The target is coactosin-like protein from a winged insect (Pterygota), and the sequence used may be a single domain of it. The binder is a nanobody, and its site spans part of a helix, a strand and the neighbouring loops.

Target sequence: MSVETVEGTEYDQIVLNGPKKVAMATSLDADAIREAYADVRSDTSETQWAVFKFDGQRIVCFAKGDEFDKFKEHFGENERAFGYIRVQTGDEMSKRQKFLFVTWVGPSVSVIQRAKMSTDKSMIKDIIKNFAVELQLEALSECDLSYFKEALNKAGGANYGTGVRDL

Starting nanobody: EVQLVESGGGLVKPGGSLRLSCAASGFIFSVASMAWFRQAPGKEREFVSKISHLGRTYYADSVKGRFTISRDNAKNSLYLQMNSLRAEDTAVYYCARVDINSDIEDAIWGQGTLVTVSS

Structure prediction before any mutation:
Amino acid sequence: MSVETVEGTEYDQIVLNGPKKVAMATSLDADAIREAYADVRSDTSETQWAVFKFDGQRIVCFAKGDEFDKFKEHFGENERAFGYIRVQTGDEMSKRQKFLFVTWVGPSVSVIQRAKMSTDKSMIKDIIKNFAVELQLEALSECDLSYFKEALNKAGGANYGTGVRDL
Amino acid sequence: EVQLVESGGGLVKPGGSLRLSCAASGFIFSVASMAWFRQAPGKEREFVSKISHLGRTYYADSVKGRFTISRDNAKNSLYLQMNSLRAEDTAVYYCARVDINSDIEDAIWGQGTLVTVSS
């Protein structure tokens, strides 16, 4: 009589063409993402970075930490991820805190998921609004603190001095 | 749905020990700061201990040296080892997920577990 009703809410999105591989709509764990964003930005927090990943179609805060090597470990070959990271720049007399937004699309990620990354990242960027630089990474060699600092210095403009001495 | 389920409460004599557990589900445990609070009859809920997602621990002065907070992220579990228990430790103990400010109004609470310290 009614066993077919167990198919649930998501089925309505694909009914017109039958059960095809219709991409499920991306959603956010918005409160957790907001909290992680505020946490990384806090000058009194121990947290230096957050990593966001897909749990199904939902973007969640997957990890937070303070060590760069641990940040880097989250970027898997078959994964899409986002990062928000605090980086100290400047010289000893003029230290500054800058924030990067990182997008990661692993080299083994499918064509369909790679194509969705632009739309999906705009959703999380509605929460993570303040950053000096956005970097798109597709190789772990690019997830490098010196490279991040160089990108921040170039974005900082003409009269800070060059980025070349900012180690 | 976020759930926090405490266990391990009971009756114990002064000077005794108990270990409280809190099983968490419905959220990413490893990124959360977790805390224990307690509420004695007729009193306001008070802070006992907090452990950050990085493992840094904080204790109320009244329990320092006697209580130890810990977490096991693989098991989504929070613990409170309570040693040298005193009559004034009698309370309902609550597991909590707290924000970076540990604001009691924004916390997510469990149902509580009763600890009674009595001769």

Residues are numbered sequentially along each chain, without an antibody numbering scheme. All structures here, and all judgements of whether a replacement helps or harms binding, are computed rather than measured.

At the start, the binder's CDR1 lies along the target strand, with Ile28 against Val60 and Val31 against Cys61, Ala63 and Lys64. In CDR2, Ser52, Leu54 and Arg56 surround target Glu46, while His53 meets target Thr47 and Lys64. Ile100 of CDR3 rests on Asp39 of the target helix.

The first trial is Leu54Asp in CDR2, which is predicted to weaken the association greatly relative to the starting design. Leucine packs against target Glu46, Gly65 and Asp66, whereas the aspartate variant cannot be placed on the target with confidence. The replacement probably costs twice, removing nonpolar surface and putting a negative charge beside two acidic residues.

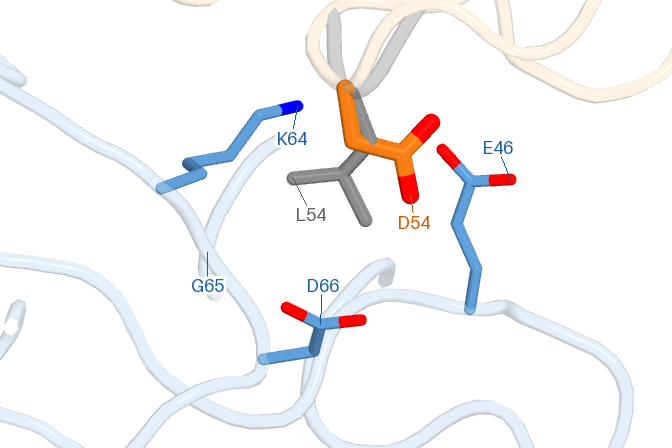
Leu54Asp is laid onto the earlier pose near target Glu46, Gly65 and Asp66, with the old side chain gray, the new one orange and target residues blue. The close-ups each come from a single predicted structure, whose polar contacts are dashed; a bond that most other predictions lack is treated as absent in the text.

Next comes Ser33Arg in CDR1, and this binder is predicted to far outperform the starting design. Serine has no lasting contact with the target. Arginine forms a salt bridge with target Asp39 and a hydrogen bond to Ser45, gains that apparently outweigh its closeness to the positive charge of target Lys64. Ser33Arg is carried forward in the best design so far.

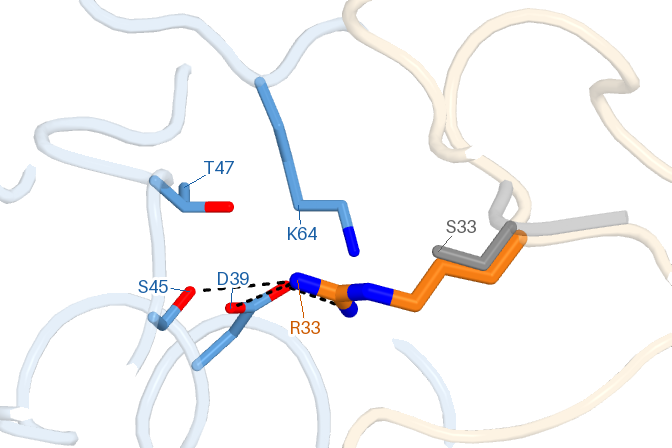
Ser33Arg is shown with target Asp39, Ser45, Thr47 and Lys64.

The modelled complex suggests that Ser30Leu, also in CDR1, loosens binding sharply compared with the best design so far. Serine makes no persistent contact here, and leucine only grazes target Phe62. The larger hydrophobic side chain thus finds little to bury itself against, although the contacts do not explain so large a loss.

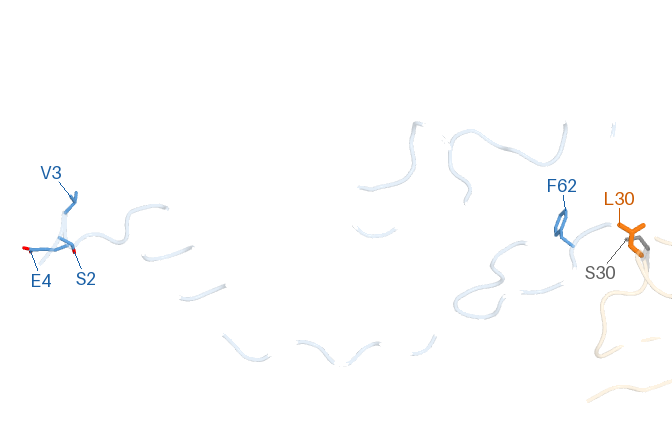
Ser30Leu is shown with target Ser2, Val3, Glu4 and Phe62.

Relative to the best design so far, Val31Asp in CDR1 greatly weakens the predicted association. Valine sits against target Ala63 and Lys64, with a backbone hydrogen bond to the latter. The variant has no reliable bound arrangement. A nearby lysine might seem to invite an acid, but pressing a carboxylate against the strand probably costs more in lost hydration than it returns.

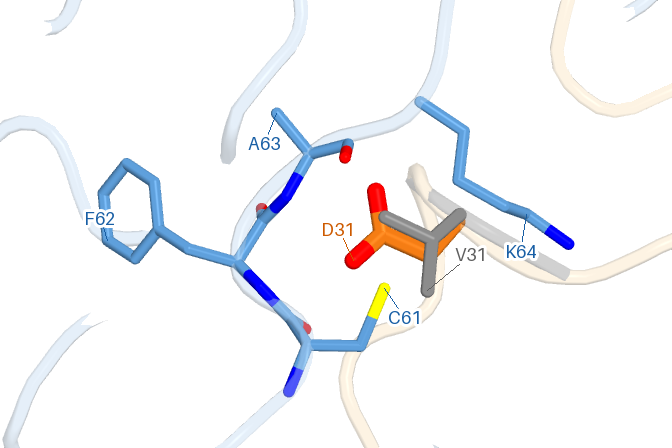
Val31Asp is laid onto the earlier pose beside target Cys61, Phe62, Ala63 and Lys64.

With Val31Leu at the same position, the binder is predicted to underperform the best design so far. Leucine keeps the backbone hydrogen bond and the packing on target Ala63 and Lys64, and also touches Cys61 and Phe62. Touching more residues need not mean a better fit. One possibility is that compact, beta-branched valine better supports the backbone shape needed beside the strand.

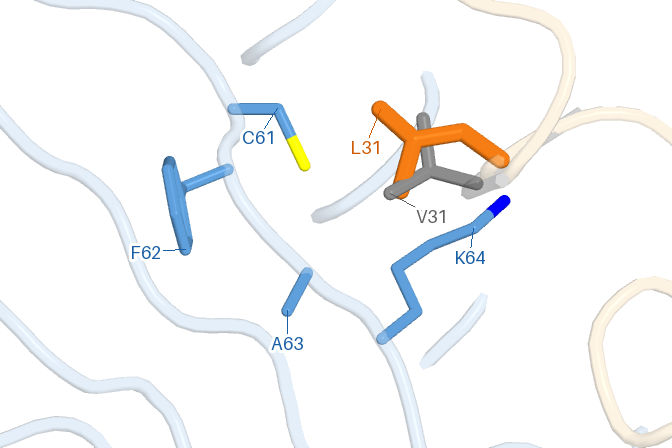
Val31Leu is shown with target Cys61, Phe62, Ala63 and Lys64.

Modelling suggests that Arg56Trp in CDR2 binds much more loosely than the best design so far. Arginine lies against target Glu46 and forms salt bridges with both Glu46 and Asp66. With tryptophan, no dependable placement emerges. A bulky neutral ring cannot pair with these carboxylates, so the lost charge is a likely cause.

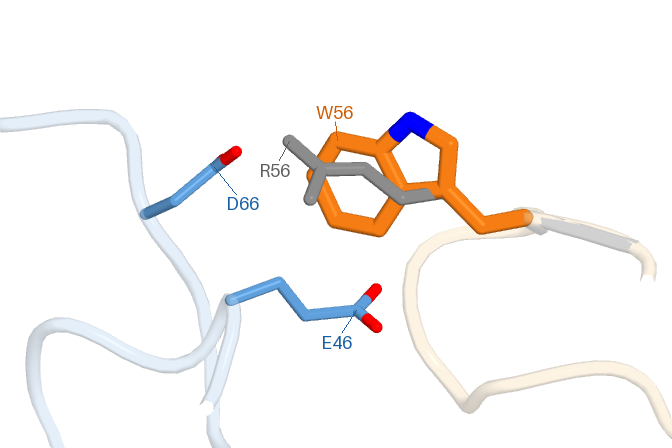
Arg56Trp is laid onto the earlier pose near target Glu46 and Asp66.

Asp99Asn in CDR3 strengthens the predicted association relative to the best design so far. Aspartate only brushes Glu35 on the target helix, while asparagine packs against it. Binder Ile100 gains packing and a backbone hydrogen bond with Glu35, and Arg33 gains a salt bridge to target Glu46, though Arg56 loses its bridge to target Asp66. Exchanging an acid for a similarly sized amide plausibly relieves repulsion and lets the loop settle. Asp99Asn is carried forward alongside Ser33Arg.

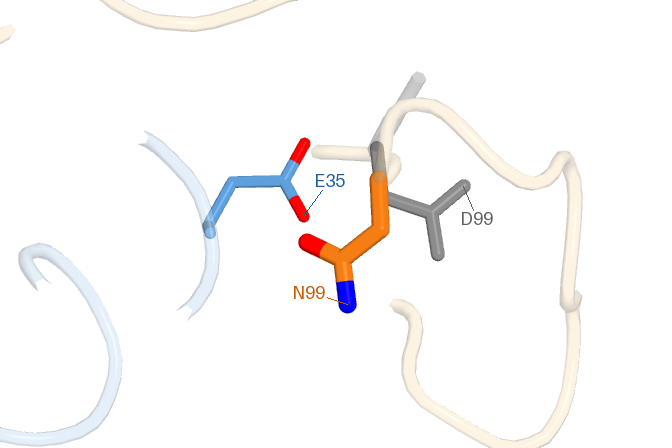
Asp99Asn is shown with target Glu35.

The next trial assesses Ser52Ala in CDR2, and the binder is expected to fall short of the best design so far. Serine hydrogen bonds to target Glu46, but alanine lacks the hydroxyl and holds no steady contact. Binder Arg33 also trades its salt bridge with Glu46 for one with target Glu35, and Ile100 leaves target Ser45. The hydroxyl may help position Glu46 for its other partners.

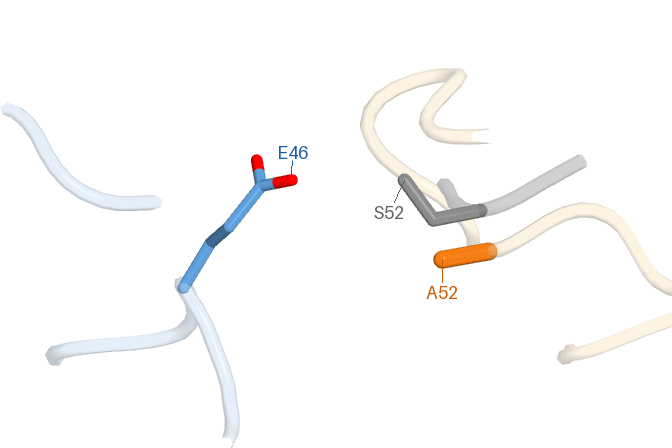
Ser52Ala is shown with target Glu46.

In the modelled complex, Arg56His loosens binding greatly compared with the best design so far. By now the arginine only skims target Glu46, and histidine actually makes a hydrogen bond to it. However, the binder shifts, losing the bridge from Arg33 to Glu46 and the packing of Leu54 on target Gly65. Histidine is mostly neutral, so arginine's charge may matter near this acidic patch even without close contact.

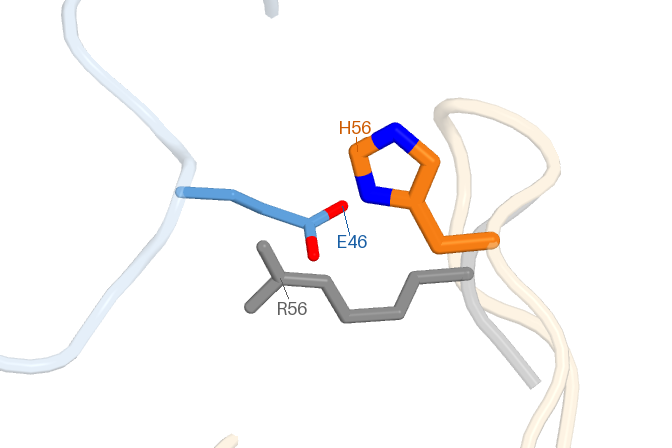
Arg56His is shown with target Glu46.

Against the best design so far, Arg33Lys in CDR1 is predicted to weaken the association severely. Arginine bridges target Asp39 and Glu46 and hydrogen bonds to Ser45, while lysine keeps none of these. Binder Arg56 regains a salt bridge to Glu46, but Leu54 leaves target Gly65, and both the Asn99 packing and the Ile100 hydrogen bond with target Glu35 disappear. Charge alone seems insufficient: arginine's broad, flat guanidinium can engage several partners in a way that lysine's single amino group may not.

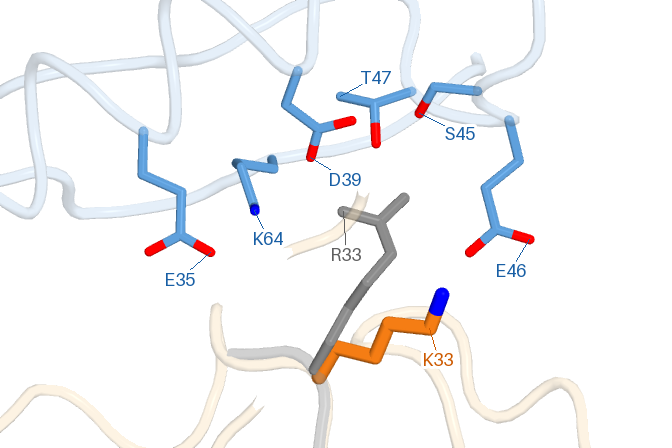
Arg33Lys is shown with target Glu35, Asp39, Ser45 and Glu46.

With Leu54Ala in CDR2, the binder is predicted to perform far below the best design so far. Leucine covers target Glu46, Gly65 and Asp66, and the alanine variant finds no convincing position on the target. Since alanine adds no charge, this result suggests that leucine's bulk matters in itself, and that the earlier aspartate suffers from more than repulsion.

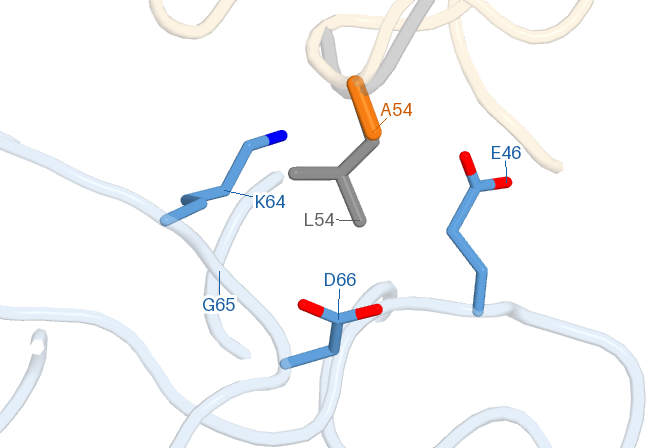
Leu54Ala is laid onto the earlier pose near target Glu46, Gly65 and Asp66.

The model indicates that Ser52Gly loosens binding compared with the best design so far. The hydrogen bond to target Glu46 goes, and glycine makes no stable contact in its place. Alanine and glycine differ in size and flexibility but both fare worse than serine, which points to the missing hydroxyl as the shared cause.

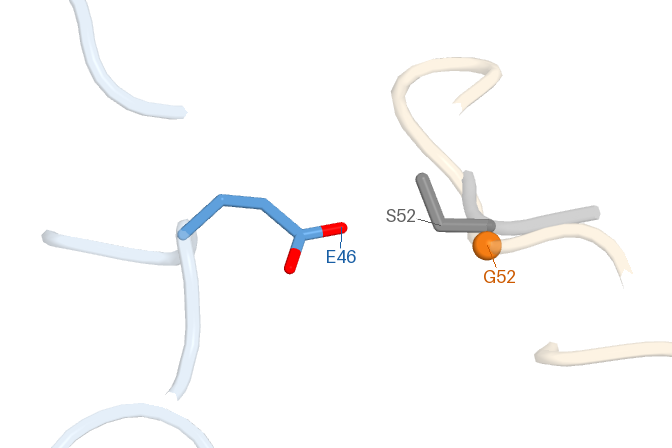
Ser52Gly is shown with target Glu46.

Relative to the best design so far, Asn101Phe in CDR3 greatly weakens the computed association. Asparagine has no regular partner on the target, and phenylalanine packs against Ala38 of the target helix. Elsewhere, binder Val31 loses target Cys61, Arg33 loses its bridge to target Glu46, and Ile100 loses its backbone hydrogen bond to target Glu35. Making room for the ring appears to disturb more valuable interactions.

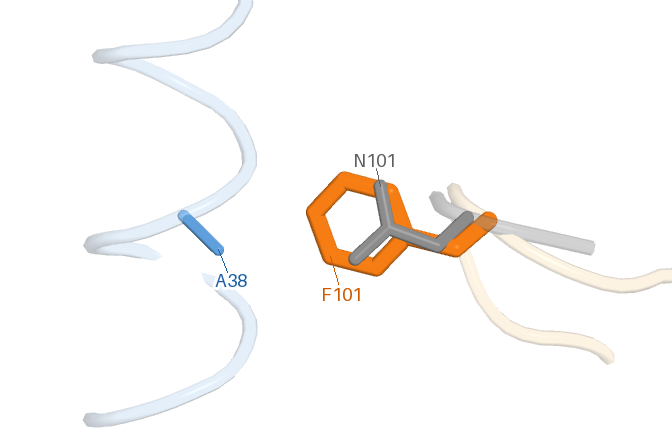
Asn101Phe is shown with target Ala38.

Back in CDR1, Ser30Ile gives a binder predicted to underperform the best design so far. Both serine and isoleucine make only glancing contact with target Phe62, but in the variant, binder Ile100 loses its packing on target Glu35, Ala38 and Asp39. How the effect reaches CDR3 is unclear. Together with the leucine result, it suggests that position 30 is poorly suited to hydrophobic bulk.

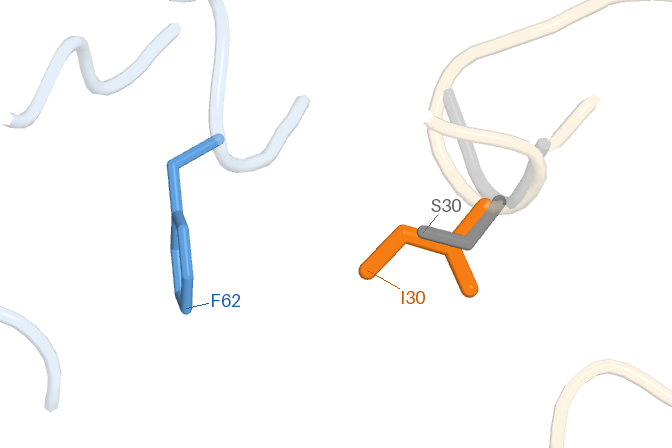
Ser30Ile is shown with target Phe62.

Modelling suggests that His53Gln in CDR2 makes binding much looser than in the best design so far. Histidine hydrogen bonds to target Thr47 and leans on Lys64, whereas the glutamine variant yields no trustworthy complex. Glutamine can also form hydrogen bonds, so the ring's shape and rigidity may be what allow bonding and packing together.

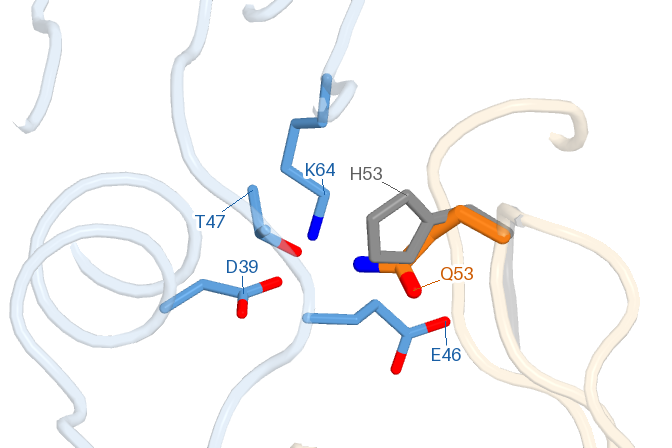
His53Gln is laid onto the earlier pose near target Asp39, Glu46, Thr47 and Lys64.

Arg56Asn is predicted to weaken the association greatly relative to the best design so far. Arginine's light touch on target Glu46 gives way to a variant with no well-defined binding position. That small contact cannot explain the loss, but tryptophan, histidine and asparagine all give up a full positive charge, which supports an electrostatic role for Arg56.

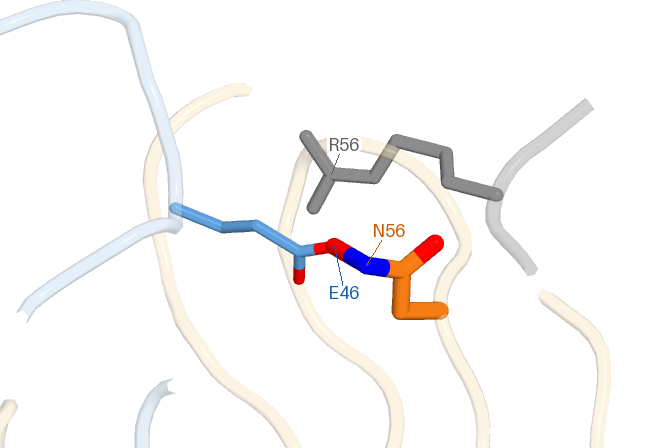
Arg56Asn is laid onto the earlier pose near target Glu46.

The best design overall carries Ser33Arg and Asp99Asn. It is predicted to bind far better than the starting nanobody, with moderate confidence in the modelled interface.

Final nanobody: EVQLVESGGGLVKPGGSLRLSCAASGFIFSVARMAWFRQAPGKEREFVSKISHLGRTYYADSVKGRFTISRDNAKNSLYLQMNSLRAEDTAVYYCARVNINSDIEDAIWGQGTLVTVSS

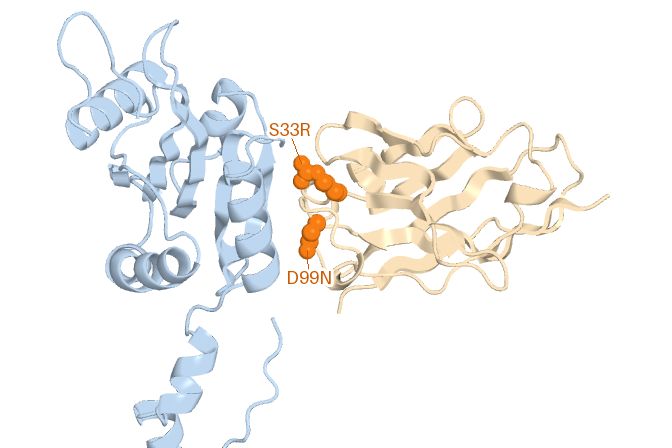
The whole final complex is shown with the target pale blue, the binder pale orange and the Ser33Arg and Asp99Asn side chains as orange spheres.

The predictions favor a binder that meets this largely acidic site with well-placed positive charge and neutral polar groups. Position 33 wants arginine, reaching target Asp39, Ser45 and Glu46, and position 56 prefers arginine even when its direct contact is slight. Neutral asparagine at 99 accompanies closer contact between Ile100 and the target helix. In CDR2, the preferred side chains are serine at 52 for target Glu46, histidine at 53 for target Thr47 and Lys64, and leucine at 54 for packing across the target loops. Along the target strand, compact Val31 is favored, and Ile28 supplies a hydrophobic contact that no trial tests.

The predictions argue against acids at binder positions 31, 54 and 99, and against larger hydrophobic side chains at 30, 31 and 101. They also disfavor trimming Ser52 or Leu54, removing the charge at 56, and treating lysine at 33 or glutamine at 53 as an equivalent. A replacement that adds a contact is best judged by what happens to the rest of the interface as well.